Biochemist: The target is the ATP synthase epsilon chain from Verrucomicrobiota: MLKLEIITPDAKVLSTEATQVVLPTELGEVGILTGHIPLVTKIVAGELKVVRESGDEFIAVDAGFAKVIGDTISVLTEAAIDVQAIDMAEVEAAQARAEEALRVAAEEGIDYEQLEQLEKNVQFLIAQKLSKSRRR

The starting minibinder is: GVVKEIRKLLKEIRKLLDEVIEDAEENDDYDEDVVAEIFDNVLEIFDIVLEAGFSPELEELLMEAFDLYKETVDVITKVKAKKAAKKAKKKNQ

The two are predicted to dock like this:
Amino acid sequence: MLKLEIITPDAKVLSTEATQVVLPTELGEVGILTGHIPLVTKIVAGELKVVRESGDEFIAVDAGFAKVIGDTISVLTEAAIDVQAIDMAEVEAAQARAEEALRVAAEEGIDYEQLEQLEKNVQFLIAQKLSKSRRR
Amino acid sequence: GVVKEIRKLLKEIRKLLDEVIEDAEENDDYDEDVVAEIFDNVLEIFDIVLEAGFSPELEELLMEAFDLYKETVDVITKVKAKKAAKKAKKKNQ
Repeated sequence: MLKLEIITPDAKVLSTEATQVVLPTELGEVGILTGHIPLVTKIVAGELKVVRESGDEFIAVDAGFAKVIGDTISVLTEAAIDVQAIDMAEVEAAQARAEEALRVAAEEGIDYEQLEQLEKNVQFLIAQKLSKSRRR
Repeated sequence: GVVKEIRKLLKEIRKLLDEVIEDAEENDDYDEDVVAEIFDNVLEIFDIVLEAGFSPELEELLMEAFDLYKETVDVITKVKAKKAAKKAKKKNQ
């Protein structure tokens, strides 16, 4: 069994066991099984899949890092949300607000780093929507 | 080298975490900017390991960085729990 931990700056979001974990990396999806060689990789905003005998669980994650050592997978990310808990109407409303904030910031000429952060927020909201819609 | 750079970051993280722990114990609060700096320094260690390549020595340092990250989260979680308990106690009084 693999041990999976997902940790954000505010909380440990998930601690569970799995037979397989699929990570969203810059190089594509990477599936981890027991006995995987040591790995440290960058995580992109996307869907993390937790495979268990009881069924699959899906977590929307923001950009971050993952560490695989032994049979333990540790994921450090800015945000993570269980896909089943996503409210599509709330996410669509949040996306509309974030996109409007991005438009206003671009018109007012705020610095590049602030625009980049707003764009990252929009990307995570898009990842949530895509993951939720695939599971319906 | 790379190990000395990581150990310097680990010492800075420990110093900052000691400040967070002290604030939590004395004031039931924490400075969000100090916590953010801890997390940024931990993530920098991950970046350094990614660039340098994985080795047994770097594995141990990365595990230490991860443990500090988890300890920081545990501390701020306890502060939030203390605030919730105070609110519940007032409601029952």

Structural biologist: Every structure and binding outcome here is predicted, and none is measured.

Biochemist: What happens with F39A and L43I, both in the binder's second helix?

Structural biologist: They are expected to hurt. Alanine removes an aromatic ring and isoleucine moves a branch closer to the backbone. Neither this candidate nor the start docks convincingly, so contacts cannot explain the result. The start remains our template.

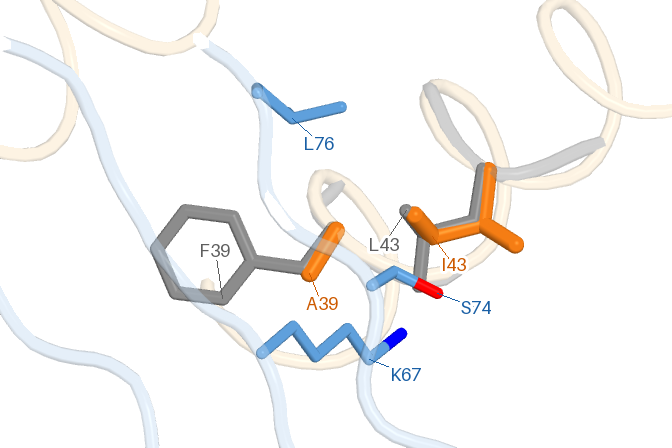
L43I and F39A near target Lys67, Ser74 and Leu76, with the old binder overlaid on the new pose, old side chains gray, new ones orange and target residues blue. Dashes in these pictures mark polar contacts in a single prediction; the text counts only contacts that most of the models share.

Biochemist: What about F39S, with K80R in the third helix?

Structural biologist: This pair is also expected to hurt. Serine replaces the same ring with a small polar group, while arginine keeps the positive charge. Losing binder Phe39 may be the common problem, but there is no reliable placement to confirm it.

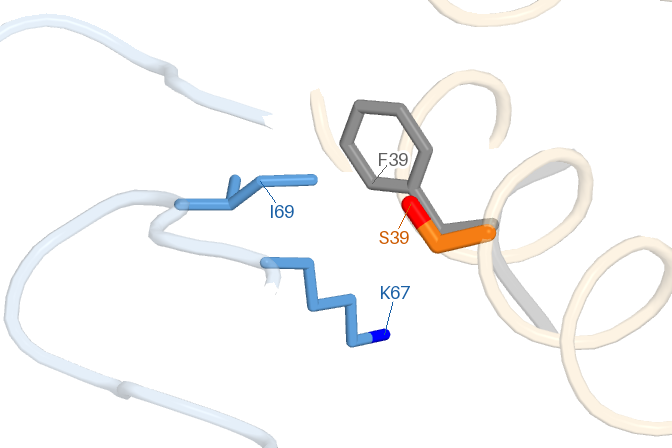
F39S near target Lys67 and Ile69, with the old binder overlaid on the new pose.

Biochemist: And N27K in the first helix, with F54Y in the loop between the second and third?

Structural biologist: They are expected to make little difference, so the template stays. One adds a charge and the other a hydroxyl, and the binder's position remains uncertain.

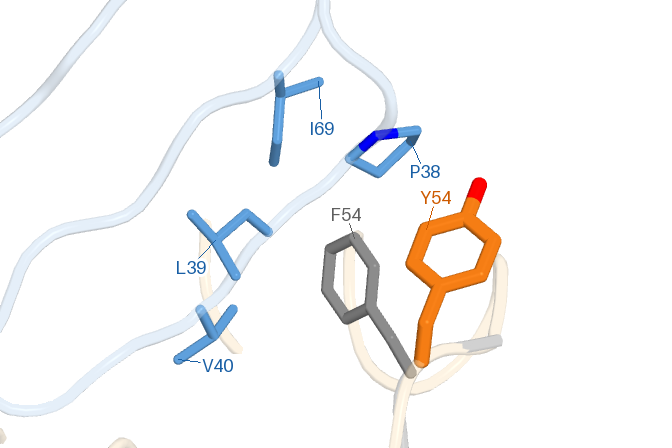
F54Y with target Pro38, Leu39, Val40 and Ile69.

Biochemist: How do D47I and V49W fare in the second helix?

Structural biologist: I expect them to hurt. Isoleucine removes a negative charge and tryptophan adds bulk, but no dependable binding mode emerges to explain the decline.

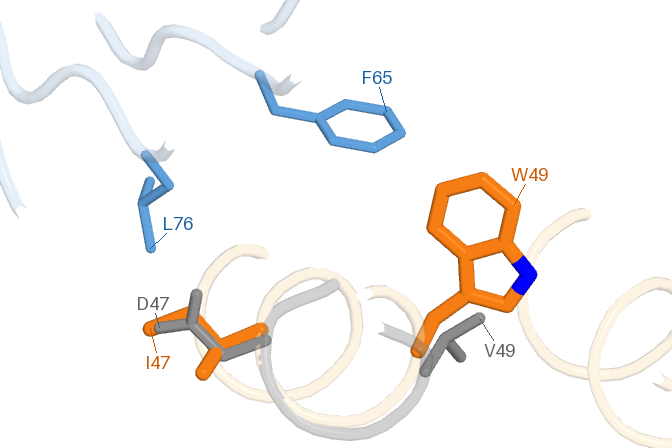
V49W and D47I with target Phe65 and Leu76, the old binder overlaid on the new pose.

Biochemist: What about L43F in that helix and F54L in the loop?

Structural biologist: These are expected to help greatly, and this candidate becomes the template. The binder now has a well-defined position. Its Phe43 rests against Phe65 and Leu76 on the target's strands, while its Leu54 meets target Pro38, Leu39 and Val40. A broad ring plausibly covers the hydrophobic sheet better, and leucine may fit the neighbouring patch, but neither mutation can take the credit alone.

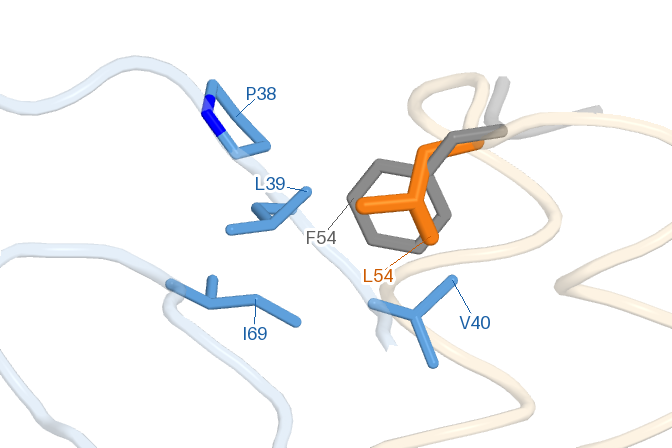
F54L with target Pro38, Leu39, Val40 and Ile69.

Biochemist: On that template, what do F46Y and L50R do in the second helix?

Structural biologist: They are expected to hurt badly. In the template, binder Phe46 lies against target Val40, Phe65, Lys67 and Leu76, and binder Leu50 against target Val40, Thr41 and Lys42. The candidate loses its clear placement, perhaps because a hydroxyl and a charge are costly to bury there.

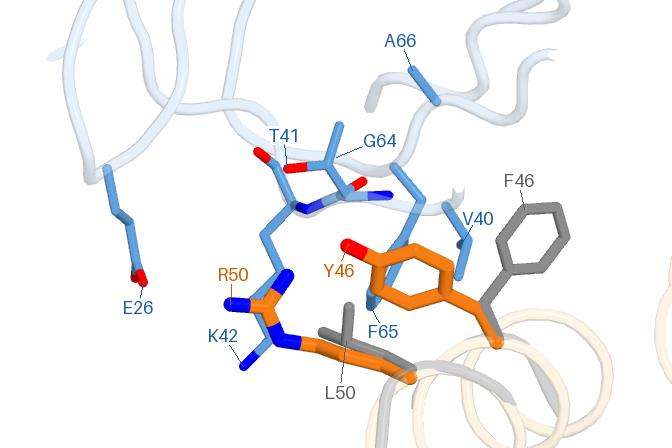
F46Y and L50R overlaid on the template's pose, near target Val40, Thr41, Lys42 and Phe65.

Biochemist: And F46L, with M63Y in the third helix?

Structural biologist: That is expected to hurt a great deal too. Binder Leu46 retains only target Phe65, suggesting that it lacks the ring's reach. Binder Tyr63 keeps methionine's contact with target Ile69 and adds Lys67, but contacts with target Ile7, Pro38 and Leu39 are lost at other positions.

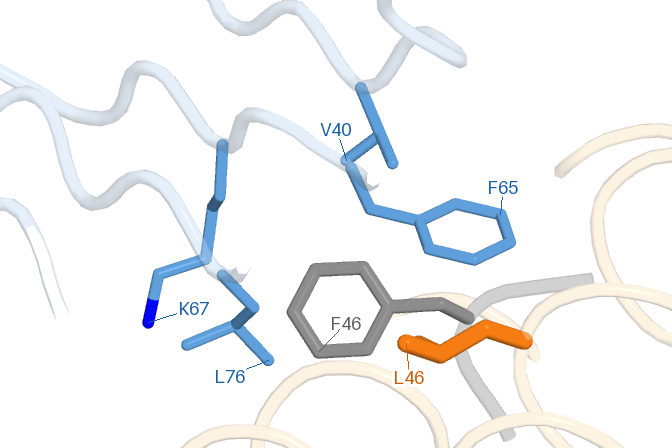
F46L with target Val40, Phe65, Lys67 and Leu76.

Biochemist: What if F46Y comes with D47Y?

Structural biologist: The pair is expected to hurt severely. Binder Asp47 forms a salt bridge with target Lys42 and touches Phe65 in the template, whereas the candidate has no trustworthy docking. Tyrosine cannot supply that charge, and F46Y is again suspect, although it is not isolated.

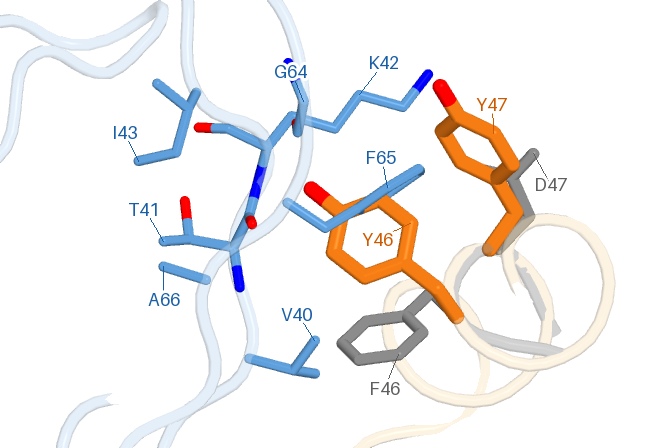
F46Y and D47Y overlaid on the template's pose, near target Val40, Lys42 and Phe65.

Biochemist: How about E59K and Y69N in the third helix?

Structural biologist: Expect them to hurt badly. The template's Glu59 touches target Pro38 and Ile69, and its Tyr69 touches target Ile7, Thr8 and Leu76. Reversing one charge and removing a ring may loosen both patches, and the placement becomes uncertain.

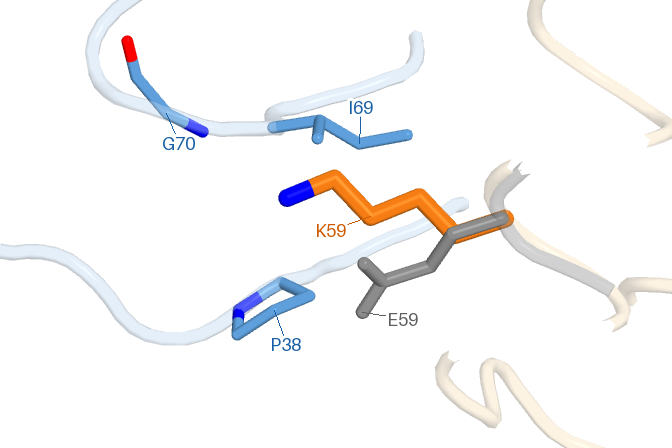
E59K overlaid on the template's pose, near target Pro38, Ile69 and Gly70.

Biochemist: What comes of D47I with L54Y?

Structural biologist: They are expected to hurt greatly, leaving no convincing fit. Isoleucine cannot keep the salt bridge to target Lys42, and tyrosine may be too bulky or polar where binder Leu54 meets target Pro38, Leu39 and Val40.

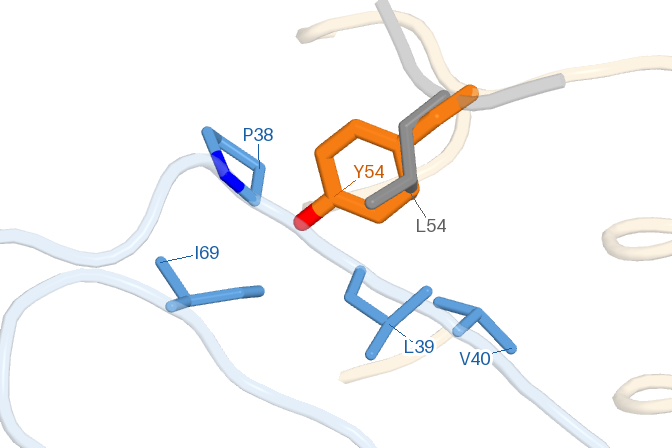
L54Y with target Pro38, Leu39, Val40 and Ile69.

Biochemist: And E59Y with V73I, both in the third helix?

Structural biologist: This combination is expected to hurt badly. The template's Val73 sits against target Ile7, Pro9 and Ala11, and its Glu59 against target Pro38 and Ile69. Both replacements are larger, so crowding is possible, but the candidate is too uncertainly placed to tell.

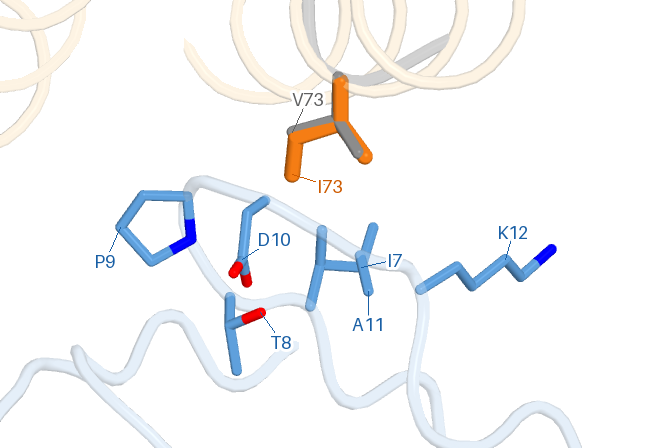
V73I overlaid on the template's pose, near target Ile7, Pro9 and Ala11.

Biochemist: What about L50K in the second helix and F66I in the third?

Structural biologist: They are expected to hurt. Binder Lys50 trades leucine's contacts with target Val40, Thr41 and Lys42 for a salt bridge to Glu26. Binder Phe66 reaches target Ile7, Lys67, Ser74 and Leu76, whereas isoleucine keeps only Lys67. The new charge pair apparently does not repay the lost packing.

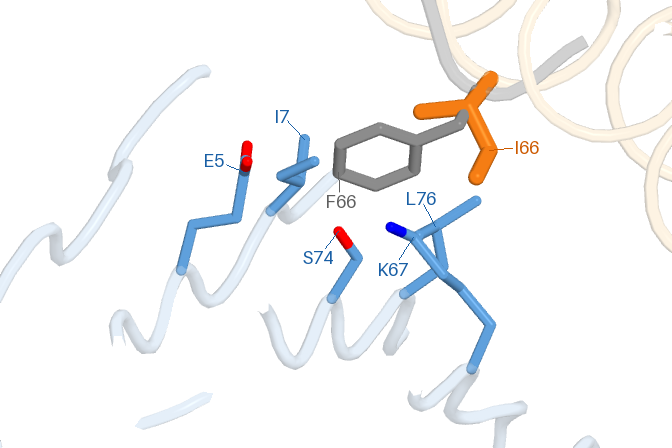
F66I with target Glu5, Ile7, Lys67, Ser74 and Leu76.

Biochemist: Suppose F66I comes instead with I76V, further along the third helix?

Structural biologist: That is expected to help, and both mutations enter the template. Binder Ile66 again touches only target Lys67. Binder Ile76 merely grazes target Pro9 and Asp10, while valine settles against Ala11. Binder Val35 also gains target Ala11, and binder Phe39 gains target Ile7 and Thr8, although binder Tyr69 and Lys70 lose target Leu76 and Ile7, respectively. The comparison suggests that L50K is the liability in the previous candidate, that I76V is useful here, or both.

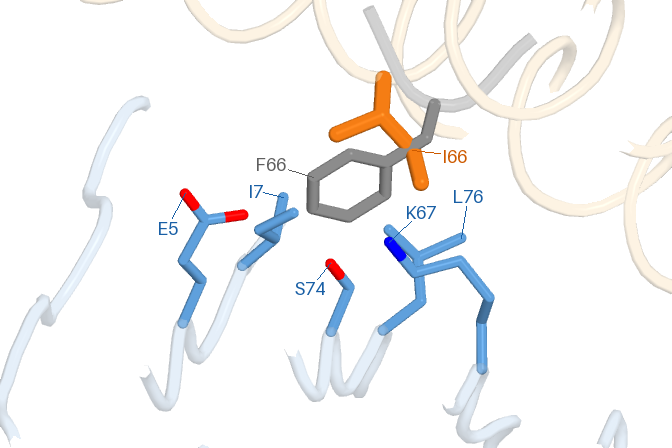
F66I in this candidate, with target Glu5, Ile7, Lys67, Ser74 and Leu76.

Biochemist: What does D47P do alone in the second helix?

Structural biologist: It is expected to help, and it is carried forward. In the outgoing template, binder Asp47 touches target Phe65 but no longer makes its salt bridge. Proline keeps that contact, while binder Phe46 gains target Val40 and binder Ile66 gains target Leu76. Proline usually disturbs a helix, but here a small adjustment may seat the other side chains better.

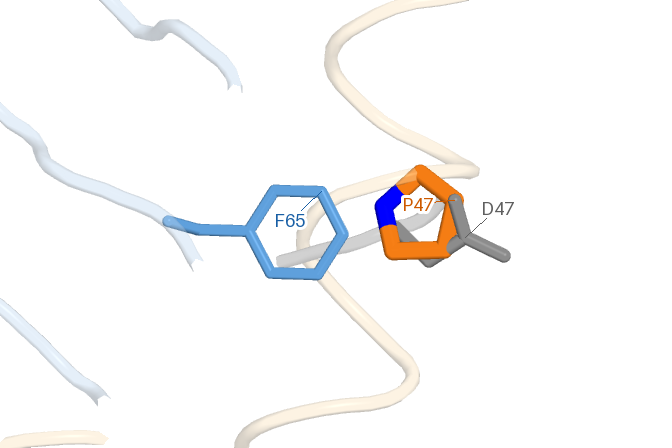
D47P with target Phe65.

Biochemist: And F39P in the second helix, with K70T in the third?

Structural biologist: These are expected to hurt severely. Binder Phe39 spans target Ile7, Thr8, Pro9, Leu76 and Thr77, while proline keeps only Pro9. Binder Lys70, though close to the like charge of target Lys3, forms a salt bridge with Glu5; threonine just brushes target Ile7 and Lys12. Either loss could outweigh the contacts gained elsewhere.

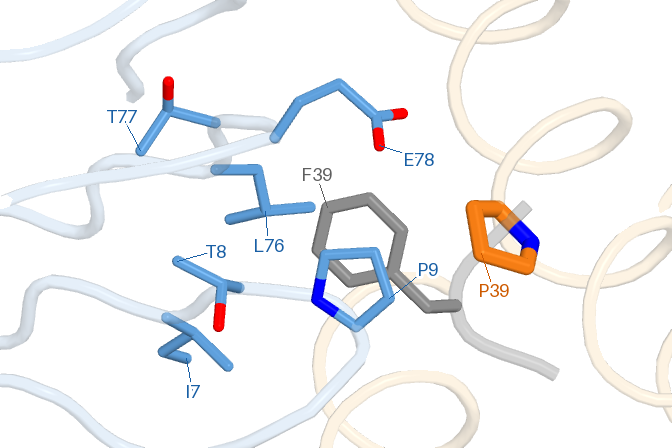
F39P with target Ile7, Thr8, Pro9, Leu76 and Thr77.

Biochemist: How do L54E and E59R fare?

Structural biologist: They are expected to hurt greatly. Binder Glu54 keeps target Val40 but loses Pro38 and Leu39, whereas binder Arg59 still touches target Pro38 and Ile69. A charge on that hydrophobic patch seems the likelier problem, though the reversal at position 59 may contribute.

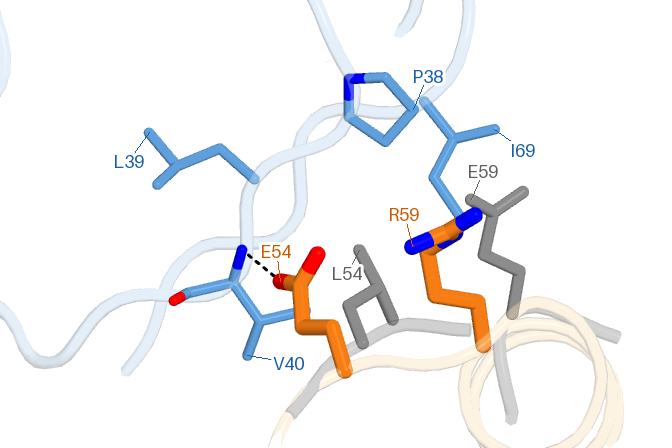
L54E and E59R with target Pro38, Leu39, Val40 and Ile69.

Biochemist: What about L54F with Y69I?

Structural biologist: I expect that to hurt badly. Binder Phe54 exchanges target Leu39 for Ile69. The template's Tyr69 lies against target Ile7 and Thr8 and hydrogen-bonds to the backbone of Thr8, Pro9 and Ala11. Its replacement has no hydroxyl and touches only target Leu76. Losing those bonds plausibly matters, despite a new one from binder Lys80 to the backbone of target Asp10.

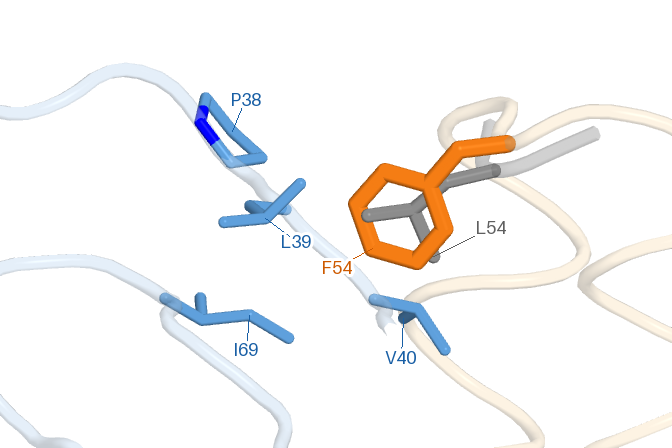
L54F with target Pro38, Leu39, Val40 and Ile69.

Biochemist: And V73L by itself?

Structural biologist: It is expected to hurt. Leucine touches target Ala11 and Val13 just as valine does, but binder Val35, Phe39 and Tyr69 lose packing against target Ala11, Thr77 and Thr8, respectively. The longer side chain may nudge this end of the interface apart.

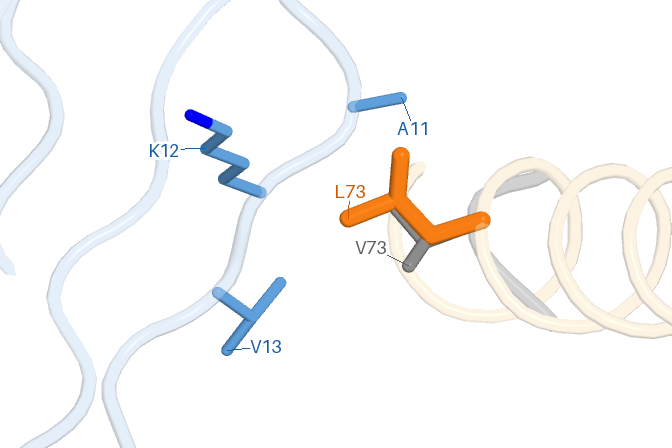
V73L with target Ala11, Lys12 and Val13.

Biochemist: Which design comes out best overall?

Structural biologist: The template carrying L43F, D47P, F54L, F66I and I76V, which has a confidently modelled interface and is predicted to bind far better than the start: GVVKEIRKLLKEIRKLLDEVIEDAEENDDYDEDVVAEIFDNVFEIFPIVLEAGLSPELEELLMEAIDLYKETVDVVTKVKAKKAAKKAKKKNQ

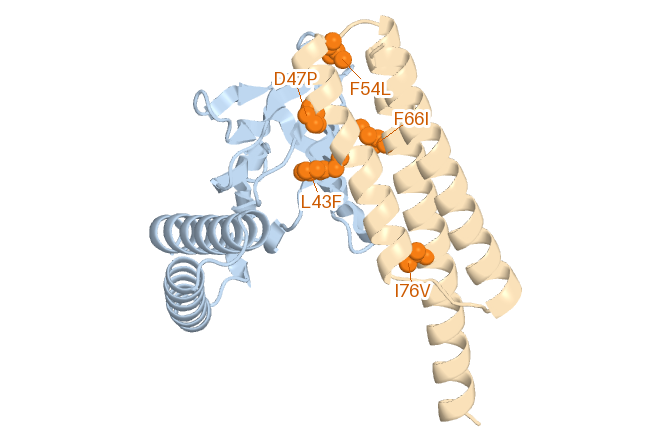
The whole final complex, with the target pale blue, the binder pale orange and side chains that differ from the start as orange spheres.

Biochemist: So what does this target want from a binder?

Structural biologist: The predictions favor hydrophobic cover across its strands. Binder Phe39, Phe43 and Phe46 spread over target Ile7, Val40, Phe65 and Leu76, supported by binder Pro47, Leu50 and Ile66. Binder Leu54 suits the patch from target Pro38 to Val40, and compact valines at binder positions 73 and 76 suit the area around target Ala11. For polar contacts, they favor binder Tyr69 against the target's backbone and binder Lys70 beside target Glu5, with glutamate retained at binder position 59.

They disfavor charges at binder positions 50 and 54, aromatic rings at 54, tyrosine at 46, larger side chains at 73, and removing the rings at 39, 46 or 69. Most of this is inferred from paired mutations; only D47P and V73L are judged alone.